A phenylalanine on a loop of the tryptophan synthase alpha chain from Xylella fastidiosa offers a nonpolar resting place to the first helix of an 83-residue minibinder. All structures and effects on binding described here come from a structure prediction model, not from laboratory measurement.

Target sequence: MHRIDETFRRLRAQSRKALIPFITAGDPSLEAAVPVMHALVRAGADVIELGVPFSDPMADGPVIQHSSERALQRGVGLAYVLQTVDVFRQSDAVTPVVLMGYLNPLEIYGIARFTQQALASGVDGVLLVDLPPEEADEIRAIFSAAGLALIVLASPTTSASRLATLSGVAQGYLYYVSFAGVTGADRLDAQSAGDRLRGLRAQTQVPVVVGFGIRDAASAVVMAVDADGVVVGSALVTALSDAPDVDTACRRADAFLAPLRQALDAVK

Starting binder: MSEEQKRLALDFVQAAMKLEAAQVKAEKAGDKESPEYKQAQENLDKAFMALYKYVYPGATDEIVDKNMYRKDTKMLNIVMTGL

The predicted pose of the binder on its target:
């Protein structure tokens, strides 16, 4: 949480939009995880989202699901994920790392034990895609007491009353799903998407980042206009997925992300 | 991805954006129970179920209704499958 707040404070002072790549821990390989994280930072990442692979195939889209399956076949569990962050911290004490995953692996590990070891490894936040706000109070309290952010997710389907609740408890940043950049979407409603984001940013005490369907500089810019940052997931995972070695994975990470960083820096 | 799945995914995205627009309008008017908002919510639920059942034929309406937050999360994953 402290690194997250410092990062967004610096970005705001520089009038820069956050660039937040997602990768699955252990994809394209076990040995590539830390080098790719460093390559992403050098290419302009402000926060790294690191996916904890999980075996429920019904919860992810096909790109992320296949990425998780590859990592699971390599034996990736929560211990590997935490070790990956620990190793990353040997050279980078600044860039926030947010774990993205599901509640069940954390419960099996033990929530209190996970929280202590996540902080010791240098994790700054956790997004649990299947944790309803109504069930989150105990976990949020444990995380908050330790300084670990529980990242909340909202979308166009989130009711106004639920959005107000989420805005009141949001930590680190609020992740808003926006379809404004989706090719073929009805552009007549794009004005309302911008209005929603501006309202949300005025309502919440944390930055609002947007994600969904960002594939390139054009889609990143469209999504960033009314947000504090953007999240890039499946397109990056696809670009890395068949890299034959660490050096190739790192070059692909750089080649994918650097143009997005440049395009976002043109948005003021 | 099939042409039908793409069409269903786009229908869902359009319904979600229309719900977003209706919600913004209702909030500005101070009328959180507007008929336009309610209609947009029903239209989204229909578009969601059409896409979800196409992708996951074993899905039931009861599971969707009981898991509103999980519906939001599953929408992200399903739309990415279609787009």
């Amino acid at each position: 949480m402290h690194r997250i707040d410092e990062t967004f404070r610096r970005l705001r002072a520089q009038s820069r939009k956050a660039l937040i790549p997602f990768i699955t821990a252990g994809d394209p390989s076990l040995e590539a995880a830390v080098p790719v994280m460093h390559a992403l930072v050098r290419a302009g990442a402000d926060v790294i989202e690191l996916g904890v692979p999980f075996s429920d195939p019904m919860a992810d889209g096909p790109v992320i699901q296949h990425s998780s399956e590859r990592a699971l076949q390599r034996g990736v569990g929560l211990a590997y994920v935490l070790q990956t962050v620990d190793v990353f911290r040997q050279s980078d004490a600044v860039t926030p790392v947010v774990l993205m995953g599901y509640l069940n692996p954390l419960e099996i590990y033990g929530i209190a034990r996970f929280t202590q070891q996540a902080l010791a490894s240098g994790v700054d936040g956790v997004l649990l895609v299947d944790l309803p706000p109504e069930e989150a109070d105990e976990i949020r309290a444990i995380f908050s007491a330790a300084g670990l952010a529980l990242i909340v997710l909202a979308s166009p389907t989130t009711s106004a009353s639920r959005l107000a609740t989420l805005s009141g408890v949001a930590q680190g940043y609020l992740y808003y799903v926006s379809f404004a950049g989706v090719t073929g979407a009805d552009r007549l409603d794009a004005q309302s998407a911008g209005d929603r984001l501006r309202g949300l940013r005025a309502q919440t005490q944390v930055p609002v980042v947007v994600g969904f369907g960002i594939r390139d500089a054009a889609s990143a810019v469209v999504m960033a206009v009314d947000a504090d940052g953007v999240v890039v997931g499946s397109a990056l995972v696809t670009a890395l997925s068949d890299a034959p070695d660490v050096d190739t994975a790192c070059r692909r990470a750089d080649a994918f992300l650097a143009p997005l960083r440049q395009a976002l820096d043109a948005v003021k | 991805m099939s042409e039908e799945q793409k069409r269903l995914a786009l229908d869902f995205v359009q319904a979600a954006m229309k719900l977003e627009a209706a919600q913004v309008k209702a909030e500005k008017a101070g009328d959180k129970e507007s008929p336009e908002y309610k209609q947009a919510q029903e239209n989204l639920d229909k578009a969601f179920m059409a896409l979800y059942k196409y992708v996951y034929p074993g899905a039931t309406d009861e599971i969707v209704d009981k898991n509103m937050y999980r519906k939001d999360t599953k929408m992200l994953n399903i739309v990415m499958t279609g787009l």

That residue is target Phe179, met by binder Val13, Ala16 and Met17. The binder's third helix reaches the strands bearing target Leu153 and Val177 and the surrounding loops. Each variant mutates the binder in the reference, meaning the best design so far, and is compared with it.

What does Q23S+T81I do to the starting design?

It is expected to enhance affinity and becomes the reference. In the first helix, Gln23's hydrogen bond to the backbone of target Thr158 gives way to one from Ser23 to target Arg196, which also gains a salt bridge with binder Glu27. In the binder's tail, Ile81 rests against target Gly61, whereas threonine met Pro62. The polar links to Arg196 may explain the gain, though neither mutation is tested alone.

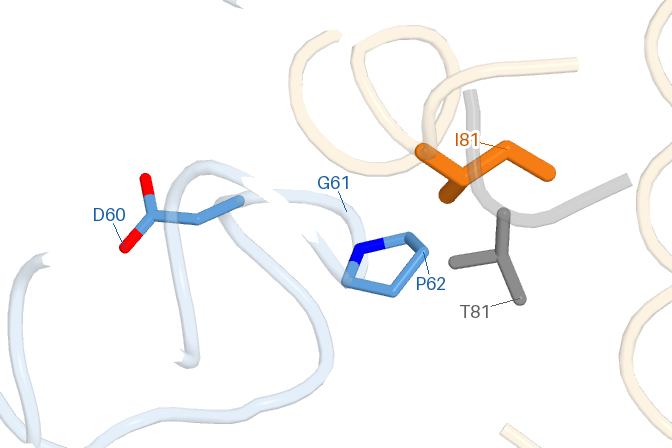
T81I beside target Asp60, Gly61 and Pro62, with the old side chain gray, the new one orange and target residues blue. Throughout, dashed lines are the polar contacts of just the one model drawn; the text counts only contacts that most of the models share.

How does M75F+L76H, in the third helix, fare?

Computed binding goes down sharply. Binder Met75 has no stable partner in the reference, while Leu76 lies against target Leu153, Ser155 and Val177. The variant cannot be placed reliably on the target, so there are no new contacts to explain the loss.

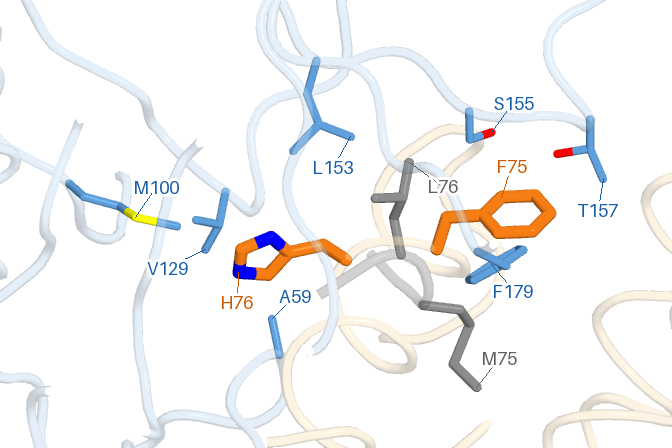
L76H and M75F with target Met100, Leu153, Ser155 and Thr157.

What if the same pair comes as K74F+M75F+L76H?

This variant scores above the reference and replaces it. The binder shifts, and Phe74 settles against target Met58, which lysine only grazed. Binder Phe75 lies along target Ser155, Pro156, Thr157, Val177 and Ser178. Binder His76 keeps leucine's contact with target Leu153 and Val177, adds Met100 and hydrogen-bonds to Tyr175, which leucine's side chain cannot do. Only K74F separates this variant from the previous one, so it makes the difference in this setting, perhaps by favoring a pose that accommodates both neighboring rings.

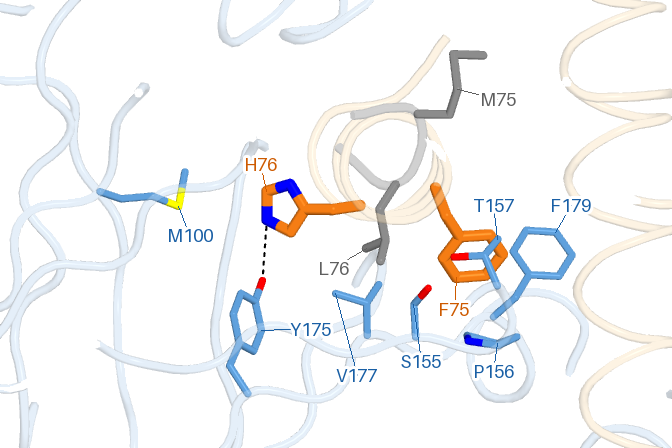
L76H and M75F with target Met100, Pro156, Tyr175 and Val177.

What follows from R70Y+I78W, which puts further rings on that helix?

The pair is expected to reduce affinity greatly. Binder Arg70 gives up a salt bridge with target Asp56, and tyrosine instead meets target Pro132 and hydrogen-bonds to Glu135. Binder Ile78 sat against target Met58, but tryptophan only brushes Ala59. Both changes seem to loosen the hold on the same target loop.

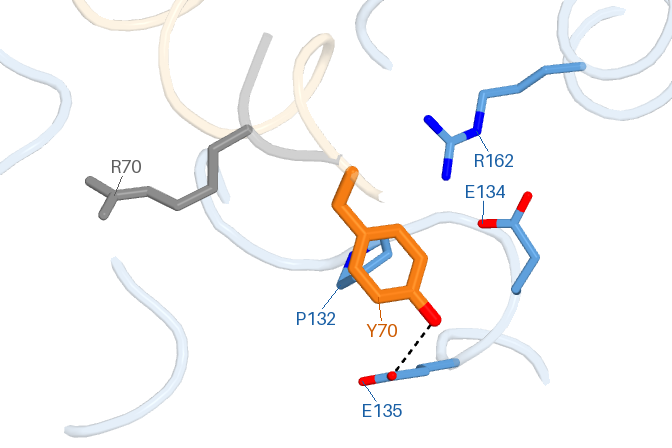
R70Y near target Pro132 and Glu135, with the old binder laid onto the new pose.

Does K71R+N77D help or hurt?

It is expected to hurt badly. Binder Asn77 hydrogen-bonds to target Tyr102 and the backbone of Ala59. Aspartate still bonds to the backbone, but loses Tyr102 and brings a negative charge close to target Asp60. Repulsion is a plausible cause, although binder Arg71 also makes less contact with target Thr157 than lysine did.

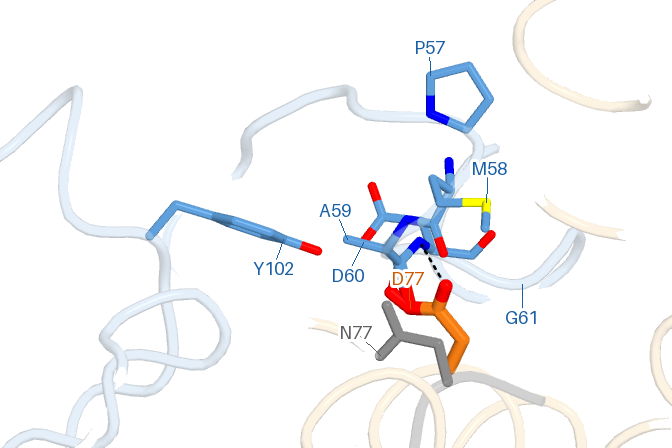
N77D among target Ala59, Asp60 and Tyr102.

Where does M1R+M80A rank?

It scores far below the reference. Binder Met80 reaches from the third helix to target Val177, Gly211, Phe212 and Val231, while its backbone hydrogen-bonds to Ser234. Alanine merely skims target Gly61 and Pro62, and the pose shifts. Arg1, at the binder's previously unengaged start, finds target Pro62, probably poor compensation for vacating a nonpolar pocket.

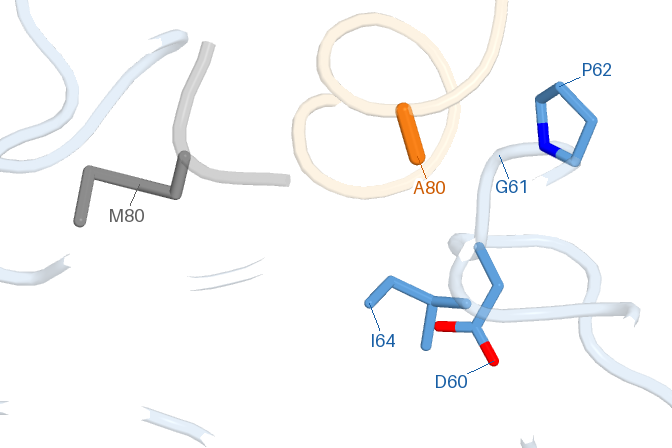
M80A near target Gly61 and Pro62, with the old binder laid onto the new pose.

What is the effect of M17Y+Y69K?

The combination is predicted to be very harmful. Binder Met17 touches target Pro156, Phe179 and Asp189, of which the stiffer tyrosine keeps only Pro156. Binder Tyr69 covers target Leu131, Pro132 and Pro133, a surface suited to a flat ring, while lysine finds no lasting partner. The binder also moves, breaking the links from its Ser23 and Glu27 to target Arg196. Either mutation could be responsible.

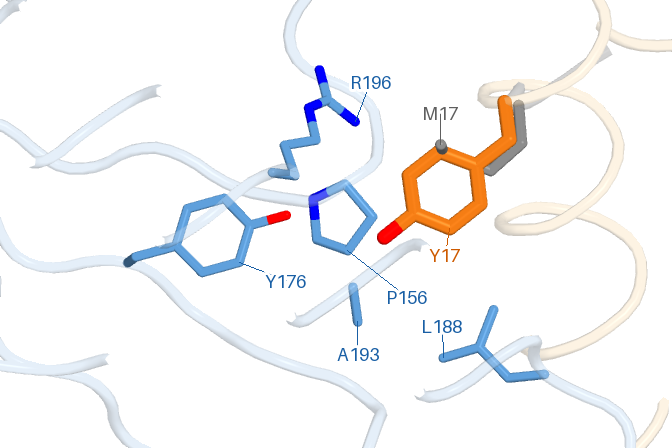
M17Y near target Pro156, Tyr176 and Leu188, with the old binder laid onto the new pose.

How does computed binding respond to Y69E+M80L?

It goes down steeply, and no dependable pose emerges. Glutamate removes the binder's ring from target Pro132 and Pro133, and branched leucine may fit less well than flexible methionine beside target Val177 and Phe212. Both explanations rest on the old contacts alone.

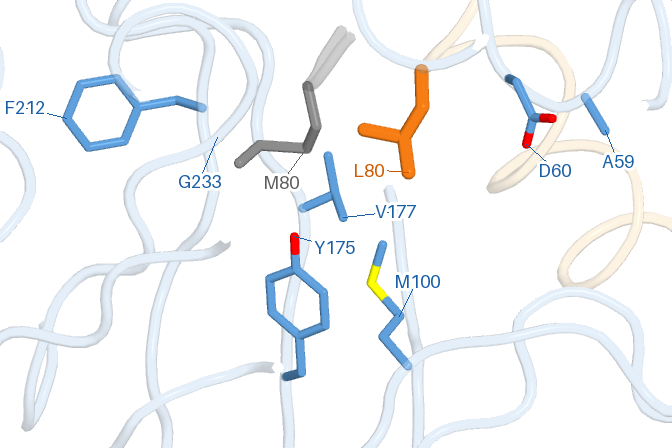
M80L near target Tyr175, Val177 and Phe212, with the variant laid onto the earlier design's pose.

What about K32M+L44V?

This pair is predicted to be helpful and is carried forward. Met32, in a binder loop, lightly touches target Ala160, where lysine had no regular contact. In the second helix, the shorter Val44 retains only a trace of leucine's contact with target Thr157. A few contacts elsewhere disappear, so the interface does not explain the gain.

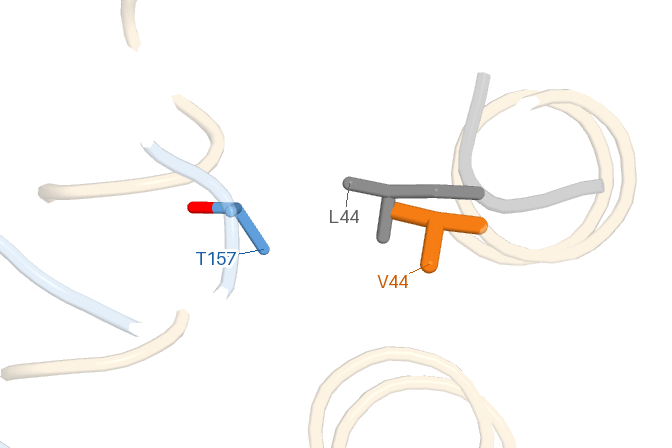
L44V beside target Thr157.

Which way does K28N+I81N move the prediction?

Computed binding goes up, making this the reference. Binder Lys28 loses its salt bridge with target Asp195, which is apparently dispensable here. Binder Asn81 nestles against target Ile64, whereas isoleucine only grazed Met100 and Ser234. In the first helix, Leu10 gains target Thr183, and Gln14 meets target Leu188 and hydrogen-bonds to Asp186. The benefit may therefore come partly from better seating of that helix.

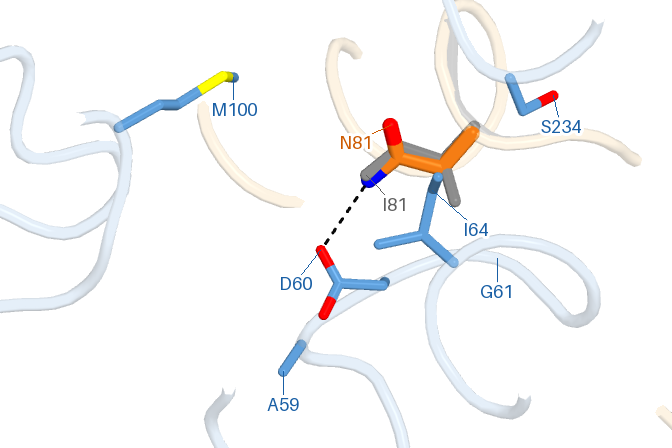
I81N with target Ile64, Met100 and Ser234.

How does A21R+R70E+N77F compare?

It is expected to reduce affinity substantially. Binder Arg21 forms salt bridges with target Asp186 and Asp189, where alanine just brushed Ser192. However, Glu70 loses arginine's faint contact with target Asp56, and Phe77 touches target Ala59 without asparagine's hydrogen bonds. The pose shifts and the recent contacts of binder Leu10 and Gln14 vanish, losses that seem to outweigh the new charge pairs.

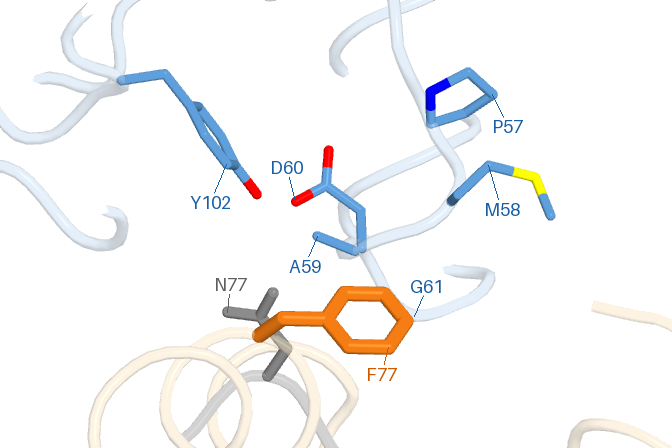
N77F with target Ala59, Asp60 and Tyr102.

What happens with R70S+F75Y?

The variant scores far below the reference. Binder Tyr75 has the same target neighbors as phenylalanine, Ser155, Pro156, Val177 and Ser178, but its hydroxyl gains no hydrogen bond to them. Ser70 loses the light touch on target Asp56, and binder Leu10 and Gln14 again lose contacts. An unpaired hydroxyl could be costly, as could removing a positive charge near an aspartate, but the contacts do not settle the cause.

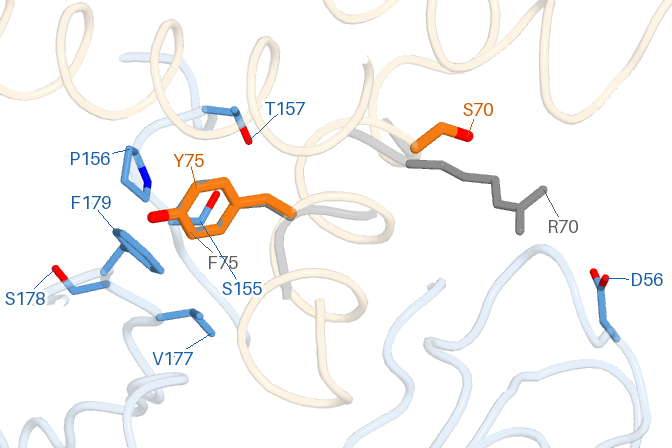
F75Y and R70S with target Asp56, Ser155, Pro156 and Val177.

What is predicted for A16Y+N77H?

It is expected to hurt severely, and the binder's placement becomes uncertain. Binder Ala16 lies just within reach of target Pro156 and Thr157, so tyrosine may crowd that loop. Histidine may also fail to reproduce Asn77's hydrogen bonds to target Ala59 and Tyr102. Without a trustworthy structure, both ideas remain conjecture.

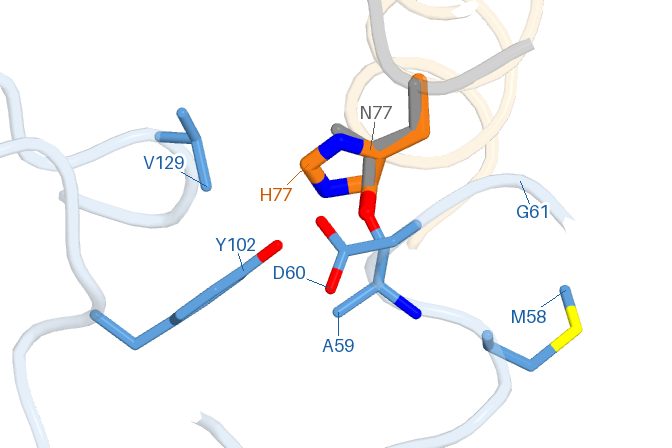
N77H near target Ala59, Asp60, Tyr102 and Val129.

Is N77F+N81D helpful, harmless or harmful?

It is predicted to be harmful. Binder Phe77 spreads over target Ala59, Asp60, Tyr102 and Val129 but forfeits asparagine's hydrogen bonds. Where Asn81 simply touched target Ile64, Asp81 bonds to the backbone of Gly61, Val63 and Ile64, at the start of a helix, a natural place for a negative charge. Binder Asp72, meanwhile, loses target Thr158. The drop is milder than in the other Asn77 replacements, possibly because Asp81 partly compensates.

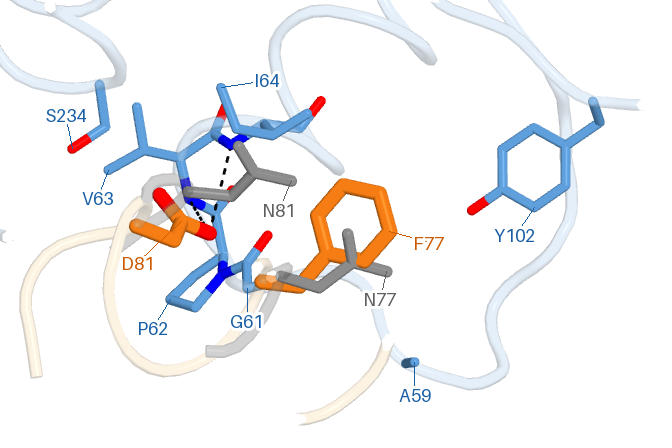
N81D and N77F with target Ala59, Gly61, Val63, Ile64 and Tyr102.

What does A16D+A21N+G82Y bring?

Computed binding falls a long way, with no convincing pose. Two small binder alanines, close to target Pro156 and Ser192 respectively, become larger and polar. Binder Gly82, whose backbone hydrogen-bonds to target Ser234, becomes bulky and less flexible. Crowding or a distorted tail is conceivable, but no single mutation can be blamed.

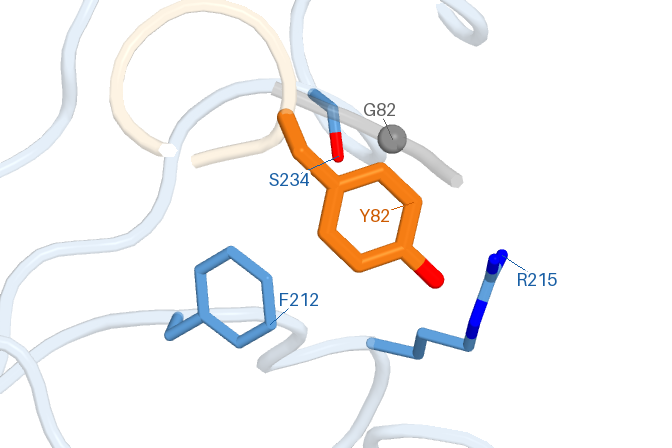
G82Y near target Phe212, Arg215 and Ser234.

How does M17V+A21K+Y69E perform?

It is expected to reduce affinity markedly. Binder Val17 keeps target Phe179 but loses methionine's reach to Leu188, while Lys21 adds a salt bridge with target Asp189. Binder Glu69 trades tyrosine's contact with target Leu131, Pro132 and Pro133 for a hydrogen bond from its backbone to target Arg162. Losing that ring is a likely contributor, since every variant lacking it fares poorly, though always alongside other mutations.

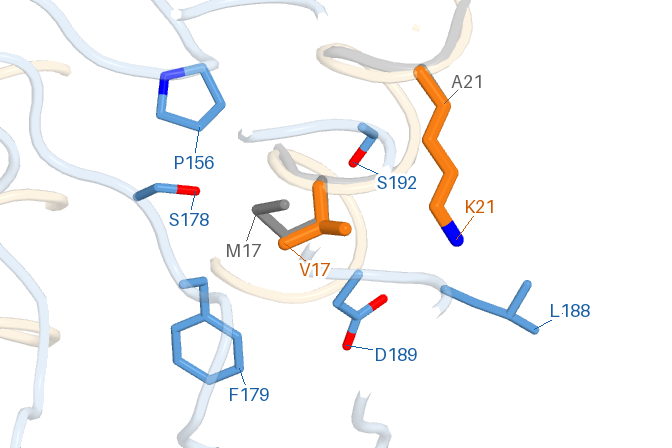
M17V and A21K with target Phe179, Leu188, Asp189 and Ser192.

The best design overall is the reference established by K28N+I81N, which differs from the start by Q23S+K28N+K32M+L44V+K74F+M75F+L76H+T81N. It scores far above the starting design, and its interface is predicted with confidence.

Final binder: MSEEQKRLALDFVQAAMKLEAASVKAENAGDMESPEYKQAQENVDKAFMALYKYVYPGATDEIVDKNMYRKDTFFHNIVMNGL

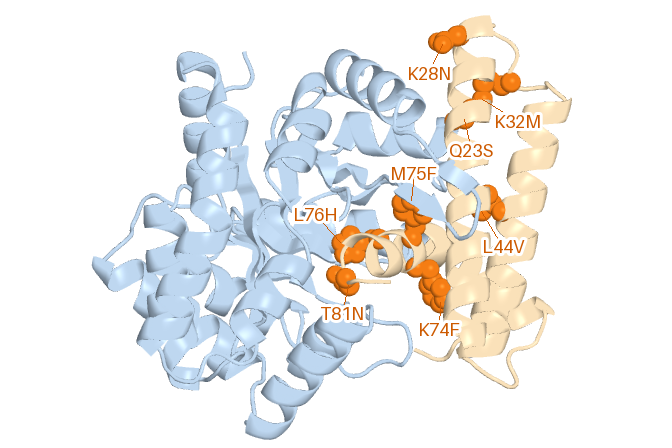
The final complex, with the target pale blue, the binder pale orange and side chains that differ from the start as orange spheres.

The predictions favor a binder whose third helix combines nonpolar bulk with well-placed hydrogen bonds. That means an aromatic ring at 69 against target Pro132 and Pro133, aspartate at 72 bonding to target Ser155, Thr157 and Thr158, neutral asparagine at 77 linking target Ala59 and Tyr102, and a long, flexible methionine at 80 beside target Val177 and Phe212. Phenylalanine at 75 and histidine at 76, which bonds to target Tyr175, are favored when accompanied by phenylalanine at 74.

On the first helix, the preferred design keeps nonpolar Val13 and Met17 against target Phe179, anchors Glu20 to target Tyr176, Ser178 and Ser192, and turns Ser23 and Glu27 toward target Arg196. The predictions argue against enlarging binder positions 16, 21 and 82, replacing binder Arg70, placing an acid beside target Asp60, or gaining salt bridges at the expense of existing contacts. Because the mutations come in groups, these preferences are firmer for the combinations than for any one residue.